# Binding the sheet and strand edge of an Lrp/AsnC family regulator

This site on an Lrp/AsnC family transcriptional regulator posed a mixed chemical problem. A largely hydrophobic sheet was interrupted by charged side chains, bordered by a tyrosine-bearing loop and edged by a strand with backbone groups free to hydrogen-bond. A 94-residue minibinder had to cover the nonpolar surface without stranding the polar groups.

Target sequence: MVKMVVAYILMVVEPGSENKVAAQLLKKSEVKDVAVVYGEYDIICKVEVDSMEALQNFVIGLRKRNKAIRRTTTMIAVR

Starting binder: MEEKLIEEFEELLKEVKELLKKHGKGEDERRVKAMARFFEEFLELIKSGKLIIIEMDDDDDGEEIKIEELSGRIIQFFIRQAQRLLRLLEREER

Structure prediction before any mutation:
Amino acid sequence: MVKMVVAYILMVVEPGSENKVAAQLLKKSEVKDVAVVYGEYDIICKVEVDSMEALQNFVIGLRKRNKAIRRTTTMIAVR
Amino acid sequence: MEEKLIEEFEELLKEVKELLKKHGKGEDERRVKAMARFFEEFLELIKSGKLIIIEMDDDDDGEEIKIEELSGRIIQFFIRQAQRLLRLLEREER
């Protein structure tokens, strides 16, 4: 039985890029929800993937594709 | 210690949700609703002990993953966001 890994990626992005980054995130099938937020982080992104390795690869790939992303903190739901 | 922070977050989120029922307008409301949606999910995960934090720093290529247990820093971030949302909503009520 395969359990999906649910994670929430908190992102700091370059000022002014929030909507552009959020729109790009929504194009990815792994991304289930995106919100532009206030404070120390600018974007919260909910993703579902089928392994911890897939999560790591997704985050690494995301940052490589989006140079506007300055920092990420990933919170993982353990089921 | 983290239990006290979790209770504070829960109380703040309840207040945010109550004020959201009364507010219906503006760009700030859309952002507040989105944040409240995420905060409800976070609260439930935090209370169940099913949230693990991994940090990736912009000083790195994002290829390093550190696993930490739930930390007070993240809970305090959520508390600060909830407080900010309350202040925004209270200003509109006046």

All structures and binding effects here were computed, and only experiments could confirm them. Each variant was made from the best design so far, called the parent, and every mutation was in the binder.

## The rim of the site

In comparison to the parent, the binder carrying isoleucine 74 to valine showed no change in predicted affinity. Ile74, in helix 4, had only grazed target Met75, so the shorter valine had little to lose. The parent stayed.

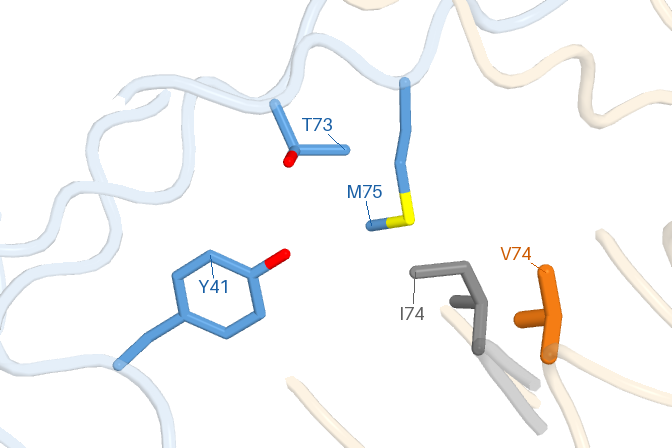
Isoleucine 74 to valine near target Tyr41, Thr73 and Met75, with the old side chain gray, the new one orange and target residues blue. Here and below, any dashes link polar atoms that lie close in one sampled model; the text follows the consensus of the predictions, so the two can differ.

For modelled binding, arginine 37 to leucine was neutral and was not kept. It removed a salt bridge from helix 2 to target Asp33, while binder Phe77 and Phe78 gained packing. The bridge may have been worth little, as is common near solvent, or its loss may have been offset.

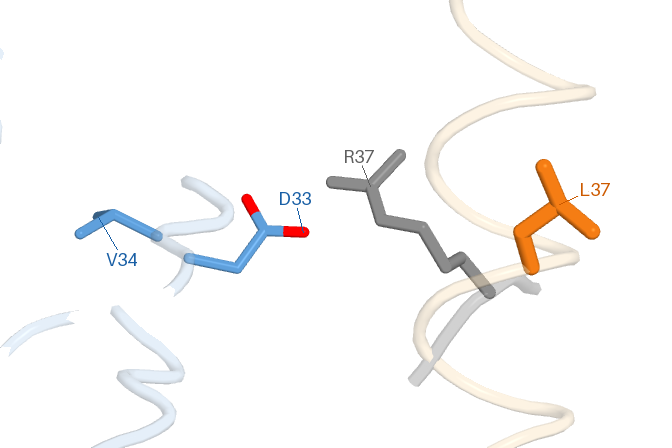
Arginine 37 to leucine beside target Asp33 and Val34.

## The paired strand and flanking helices

With isoleucine 52 to leucine, methionine 56 to aspartate, glutamine 81 to valine and leucine 88 to glutamate, the complex was predicted to form more readily. In the binder's strand, position 52 exchanged contacts with target Ile76 and Val78 for packing on Ala77, and binder Ile53 and Glu55 took up backbone pairing. Asp56 lost the methionine's hold on target Val59 and Thr72. Val81 gave up a hydrogen bond to target Glu40, while Glu88 made one to Tyr38. No mutation could be credited alone, and all four entered the new parent.

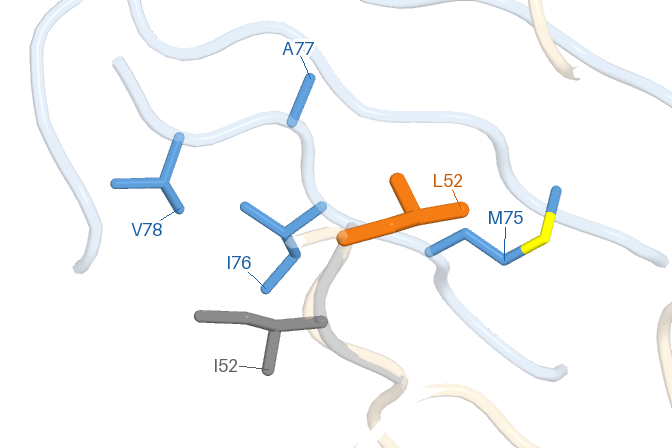
Isoleucine 52 to leucine beside target Met75, Ile76, Ala77 and Val78.

Changing methionine 35 to valine strengthened predicted binding and was carried forward. Both helix 2 side chains lay against target Val37. With valine, binder Phe42 reached target Ile44 and binder Lys50 paired with Val78, although the backbone bonds from binder Ile53 and Glu55 disappeared. The compact side chain may have let the helix settle closer to the sheet.

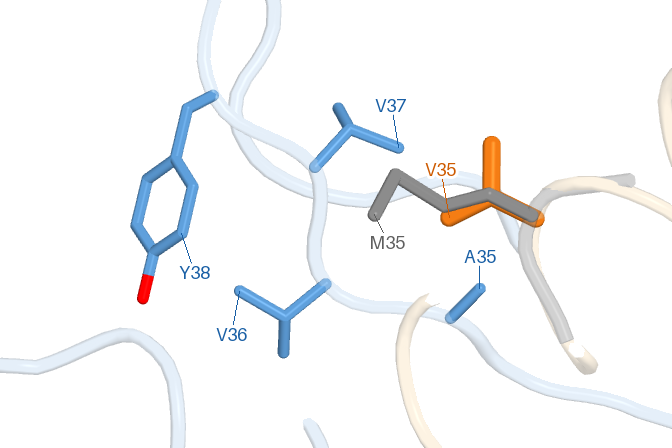
Methionine 35 to valine near target Ala35, Val36, Val37 and Tyr38.

The leucine 51 to glutamate change seemed to hurt modelled binding badly and was rejected. Leu51 had rested on target Tyr8 and Met75, whereas glutamate made only a backbone bond to Val78. The binder shifted, and its Phe42 left target Ile44. A carboxylate was probably too costly to bury on this nonpolar patch.

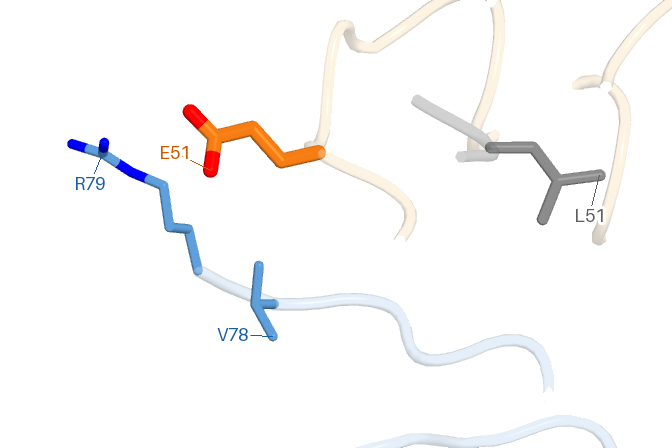
Leucine 51 to glutamate near target Val78 and Arg79, with the old binder laid onto the new pose.

Against the parent, the variant carrying valine 81 to leucine showed a large loss of predicted affinity and was dropped. Leucine pressed on target Val37 and Tyr38, where valine had merely brushed Tyr38. Across the interface, however, binder Phe42 lost target Tyr8 and Ile44, and binder Leu51 lost Tyr8. Extra contact at the loop may have levered the binder off the sheet.

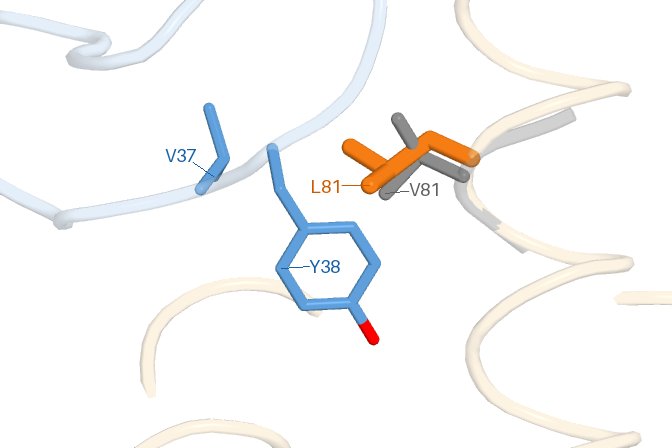
Valine 81 to leucine beside target Val37 and Tyr38.

## The sheet face and its edge

For computed binding, phenylalanine 38 to histidine with aspartate 56 to glutamine was strongly detrimental, and the parent stayed. Phe38, in helix 2, had spanned target Tyr8, Asp33, Val34, Ala35, Ile44 and Lys46. Histidine hydrogen-bonded to Asp33 but lost the rest. Asp56, which in this parent touched target Val59 and hydrogen-bonded to Thr74, gave way to a glutamine with only a backbone bond to Thr72. Either loss could have been responsible.

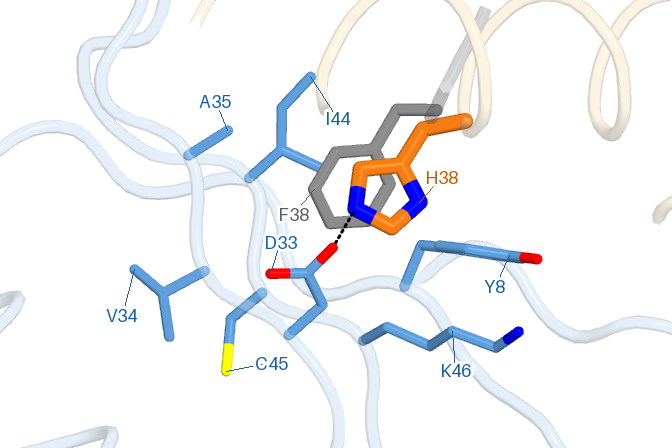
Phenylalanine 38 to histidine among target Tyr8, Asp33, Ala35, Ile44 and Lys46.

With phenylalanine 38 to aspartate, glutamate 41 to arginine, isoleucine 54 to valine and aspartate 56 to glutamine, the complex was expected to form far less readily. No reliable arrangement emerged, so the new contacts were unknown, and the variant was discarded. Glu41 had hydrogen-bonded to target Tyr8 and paired with Lys46. Arginine would have faced that lysine with a like charge, and Asp38 would have done the same near target Asp33, but neither effect was isolated.

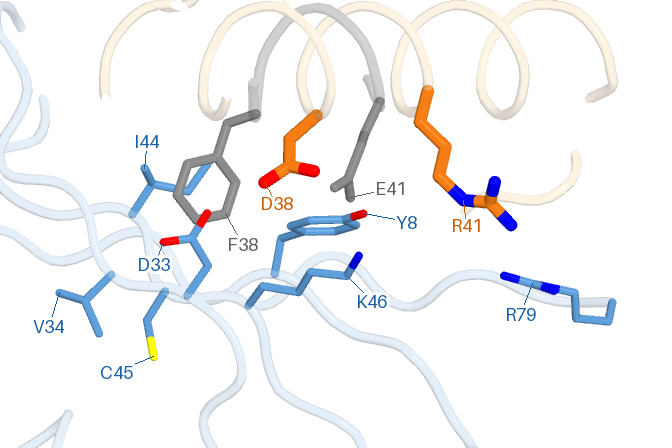
Phenylalanine 38 to aspartate and glutamate 41 to arginine near target Tyr8, Asp33, Ile44 and Lys46.

Changing isoleucine 54 to valine alone left predicted binding as it was and was not adopted. Valine lost side-chain contact with target Thr74 but kept the backbone bond to it and the packing on Ile76. Both β-branched residues suit a strand, and this mutation was an unlikely cause of the previous loss.

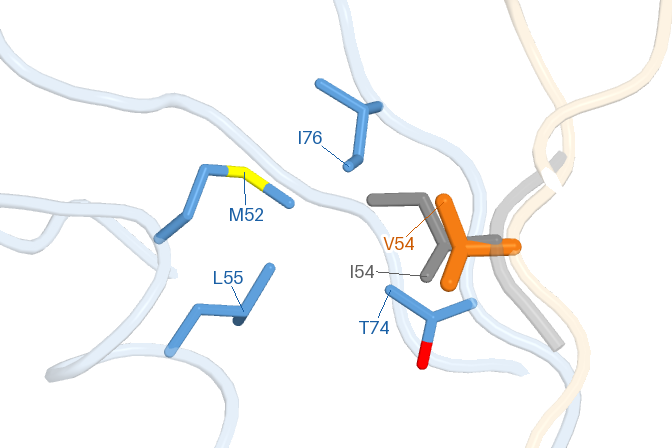
Isoleucine 54 to valine near target Met52, Leu55, Thr74 and Ile76.

Together, phenylalanine 39 to leucine, isoleucine 53 to threonine, aspartate 56 to serine and aspartate 58 to methionine seemed to do nothing to modelled binding. Positions 39 and 53 had touched the target only lightly. Ser56 lost the contacts with target Val59 and Thr74, and Met58 lost a salt bridge to Arg63, while binder Arg31 gained a bond to the backbone of target Val36. The helix 3 contacts appeared expendable in this combination, which was not kept.

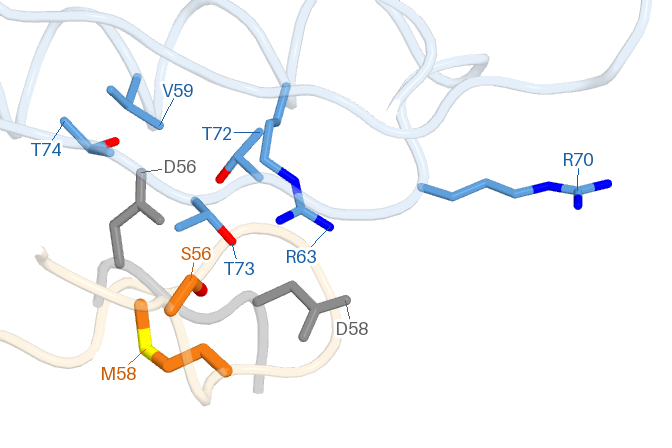
Aspartate 56 to serine and aspartate 58 to methionine near target Val59, Arg63, Thr72 and Thr74.

Relative to the parent, the binder carrying alanine 34 to threonine and aspartate 59 to isoleucine gained predicted affinity and became the new parent. Thr34 lay against target Asp33 and Ala35, where alanine had scarcely reached Ala35. In helix 3, Ile59 met target Ile60, whereas aspartate had lacked a lasting partner. Binder Phe77 also reached target Leu10. Both mutations plausibly covered unused surface, though their shares were unknown.

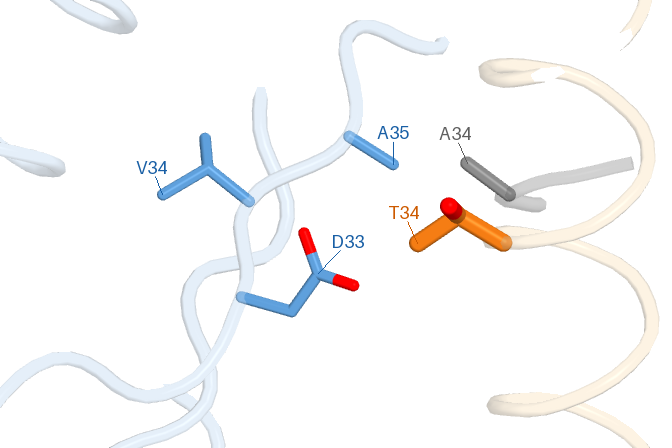
Alanine 34 to threonine beside target Asp33, Val34 and Ala35.

For modelled binding in this new parent, isoleucine 54 to valine was again neutral and was left out. The backbone bond to target Thr74 and the packing on Ile76 both survived, suggesting that the extra methyl group added little.

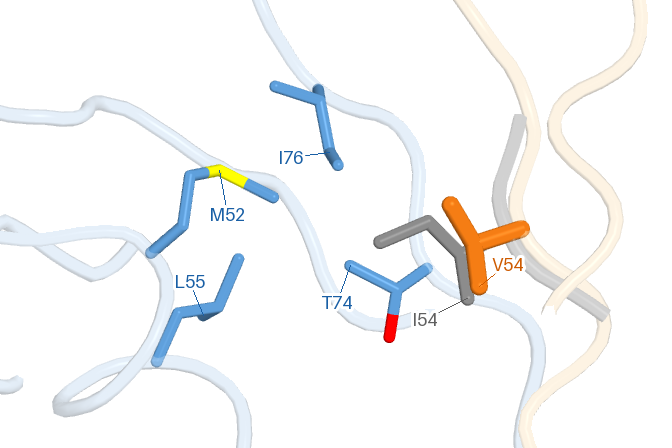
Isoleucine 54 to valine near target Thr74 and Ile76, with Met52 and Leu55 also drawn.

With phenylalanine 38 to asparagine and aspartate 56 to methionine, the complex was predicted to form much less readily, and the parent stayed. Asparagine only skimmed target Tyr8, Asp33 and Ala35, losing the ring's contacts with Ile44 and Lys46. Methionine reached target Val59 and bonded through its backbone to Arg63 and Thr72, but could not reproduce the aspartate's side-chain hydrogen bonds to Thr72 and Thr74. The two effects could not be separated.

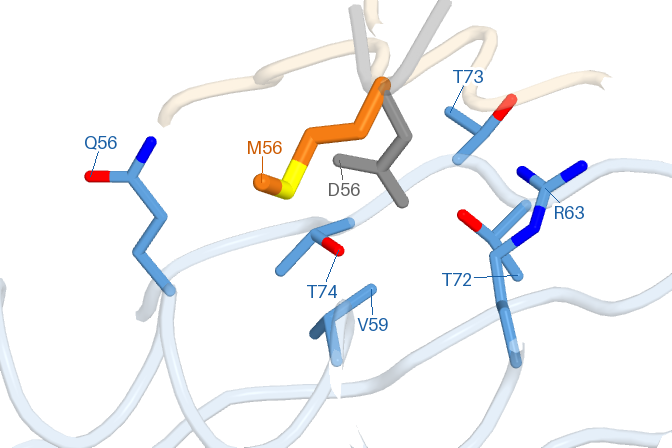
Aspartate 56 to methionine near target Val59, Arg63, Thr72 and Thr74.

Changing glutamate 41 to phenylalanine greatly weakened predicted binding, left no dependable model of the complex and was rejected. The ring could supply neither the hydrogen bond to target Tyr8 nor the salt bridge to Lys46. Burying those groups without a polar partner was a plausible penalty.

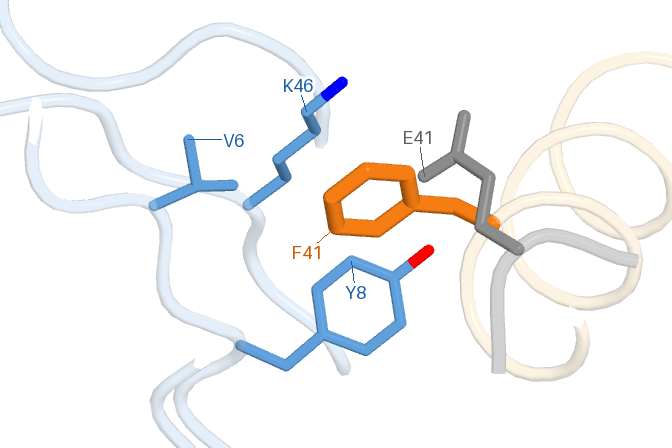
Glutamate 41 to phenylalanine near target Val6, Tyr8 and Lys46.

The combination of phenylalanine 38 to asparagine, glutamate 41 to tyrosine, phenylalanine 42 to isoleucine and aspartate 60 to tryptophan seemed to leave computed binding unchanged and was not kept. Asn38 now hydrogen-bonded to target Tyr8 and Asp33. Tyr41 lay on Tyr8 without the salt bridge, and Ile42 held Tyr8 and Met75 but lost Ile44. Where Asp60 had grazed target Arg63, tryptophan spread across the target helix at Leu55, Gln56, Val59 and Ile60. That burial and the asparagine's bonds may have offset the losses. Binder Phe38 and Glu41 were therefore replaceable in at least this context.

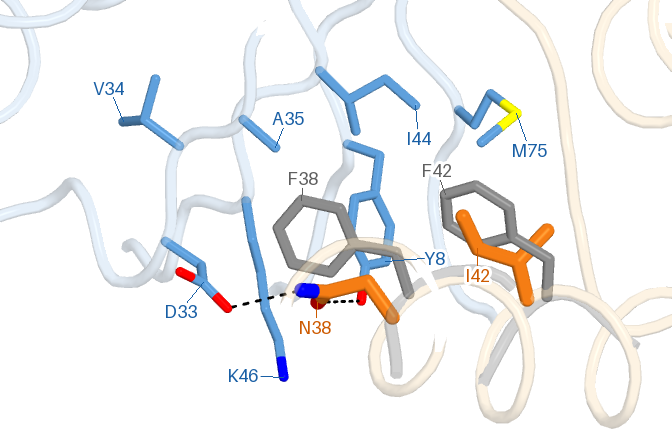
Phenylalanine 38 to asparagine and phenylalanine 42 to isoleucine near target Tyr8, Asp33, Ile44 and Met75.

## Helices 2 and 4 around the loop and sheet

Compared with the parent, the binder carrying arginine 84 to histidine showed a gain in predicted affinity and replaced it. Both helix 4 side chains lay against target Tyr38. A compact ring may have suited the tyrosine better than a flexible charged chain, but the contacts did not explain the gain.

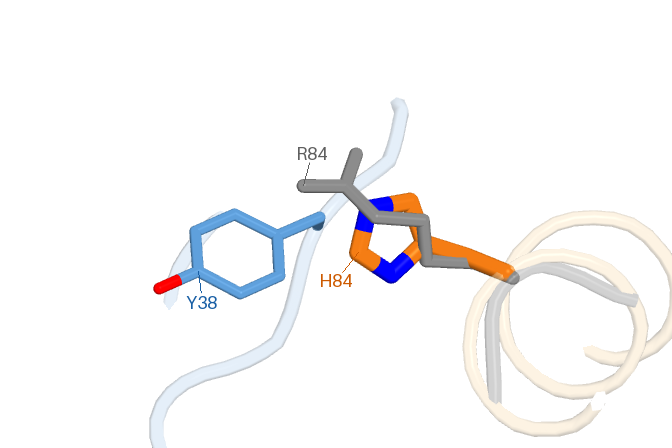
Arginine 84 to histidine beside target Tyr38.

For modelled binding, phenylalanine 42 to tyrosine was detrimental and was dropped. Phenylalanine had touched target Tyr8, Ile44 and Met75, while tyrosine kept only Met75. The added hydroxyl probably fitted poorly in this nonpolar space.

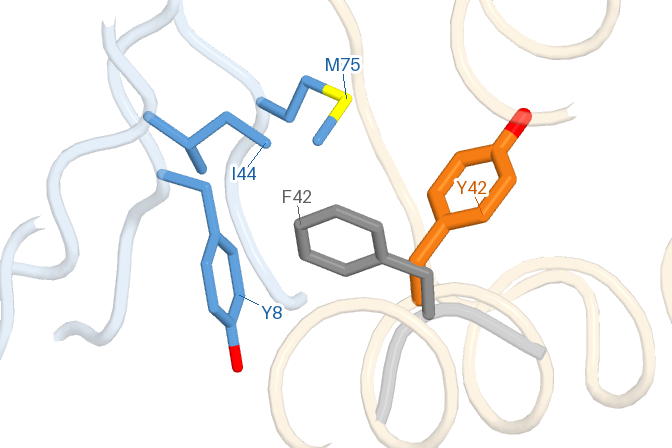
Phenylalanine 42 to tyrosine among target Tyr8, Ile44 and Met75.

With phenylalanine 77 to isoleucine, the complex was expected to form less readily, so the parent stayed. The helix 4 ring had reached target Leu10, Val37, Gly39, Glu40 and Tyr41. Isoleucine kept only Glu40 and Tyr41, apparently being too short to fill the recess beside the loop.

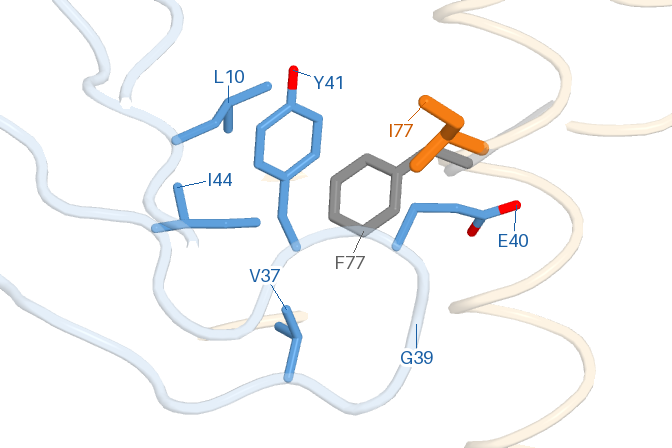
Phenylalanine 77 to isoleucine near target Leu10, Val37, Gly39, Glu40 and Tyr41.

Changing serine 48 to alanine left predicted binding as it was and was not adopted. Neither residue at this helix 2 position made lasting contact with the target.

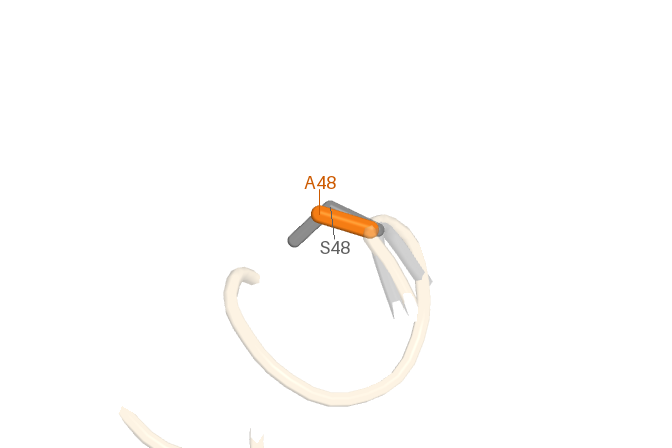
Serine 48 to alanine, with no target residue close enough to be drawn.

## What the target wanted

The best design was the histidine 84 variant, which also carried Thr34, Val35, Leu52, Asp56, Ile59, Val81 and Glu88. Its interface was modelled with confidence, and it was predicted to bind far better than the start.

Final binder: MEEKLIEEFEELLKEVKELLKKHGKGEDERRVKTVARFFEEFLELIKSGKLLIIEDDDIDDGEEIKIEELSGRIIQFFIRVAQHLLRELEREER

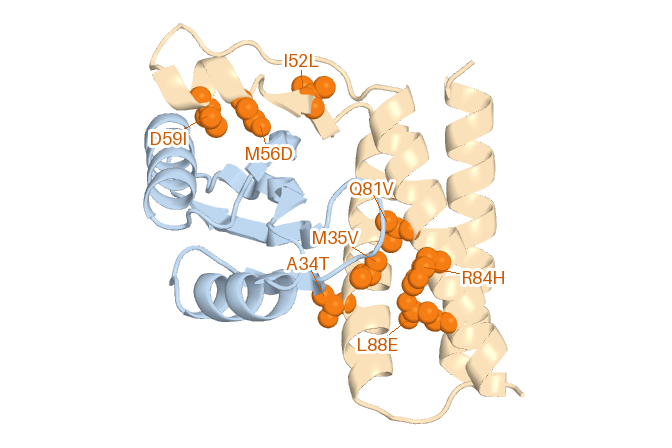
The final complex, with the target pale blue, the binder pale orange and the side chains that differ from the start as orange spheres.

The predictions favored hydrophobic cover of the sheet, with binder Phe42 over target Tyr8, Ile44 and Met75, binder Leu51 on Met75, and binder Phe77 reaching Leu10 beside the loop. They also favored binder Phe38 across the sheet and binder Glu41 paired with target Tyr8 and Lys46. Those two were replaced without loss only within a larger set of mutations that included Trp60.

At the edge, the favored binders paired their backbone with target Thr74, Ile76 and Val78, and either isoleucine or valine served at binder position 54. Valine at 35 and histidine at 84 suited the target's Val37 and Tyr38, while Thr34, Asp56 and Ile59 had support only as parts of combinations. The predictions argued against a carboxylate at binder position 51, a hydroxyl on the ring at 42, phenylalanine alone at 41, shortening Phe77 to isoleucine and enlarging Val81 to leucine.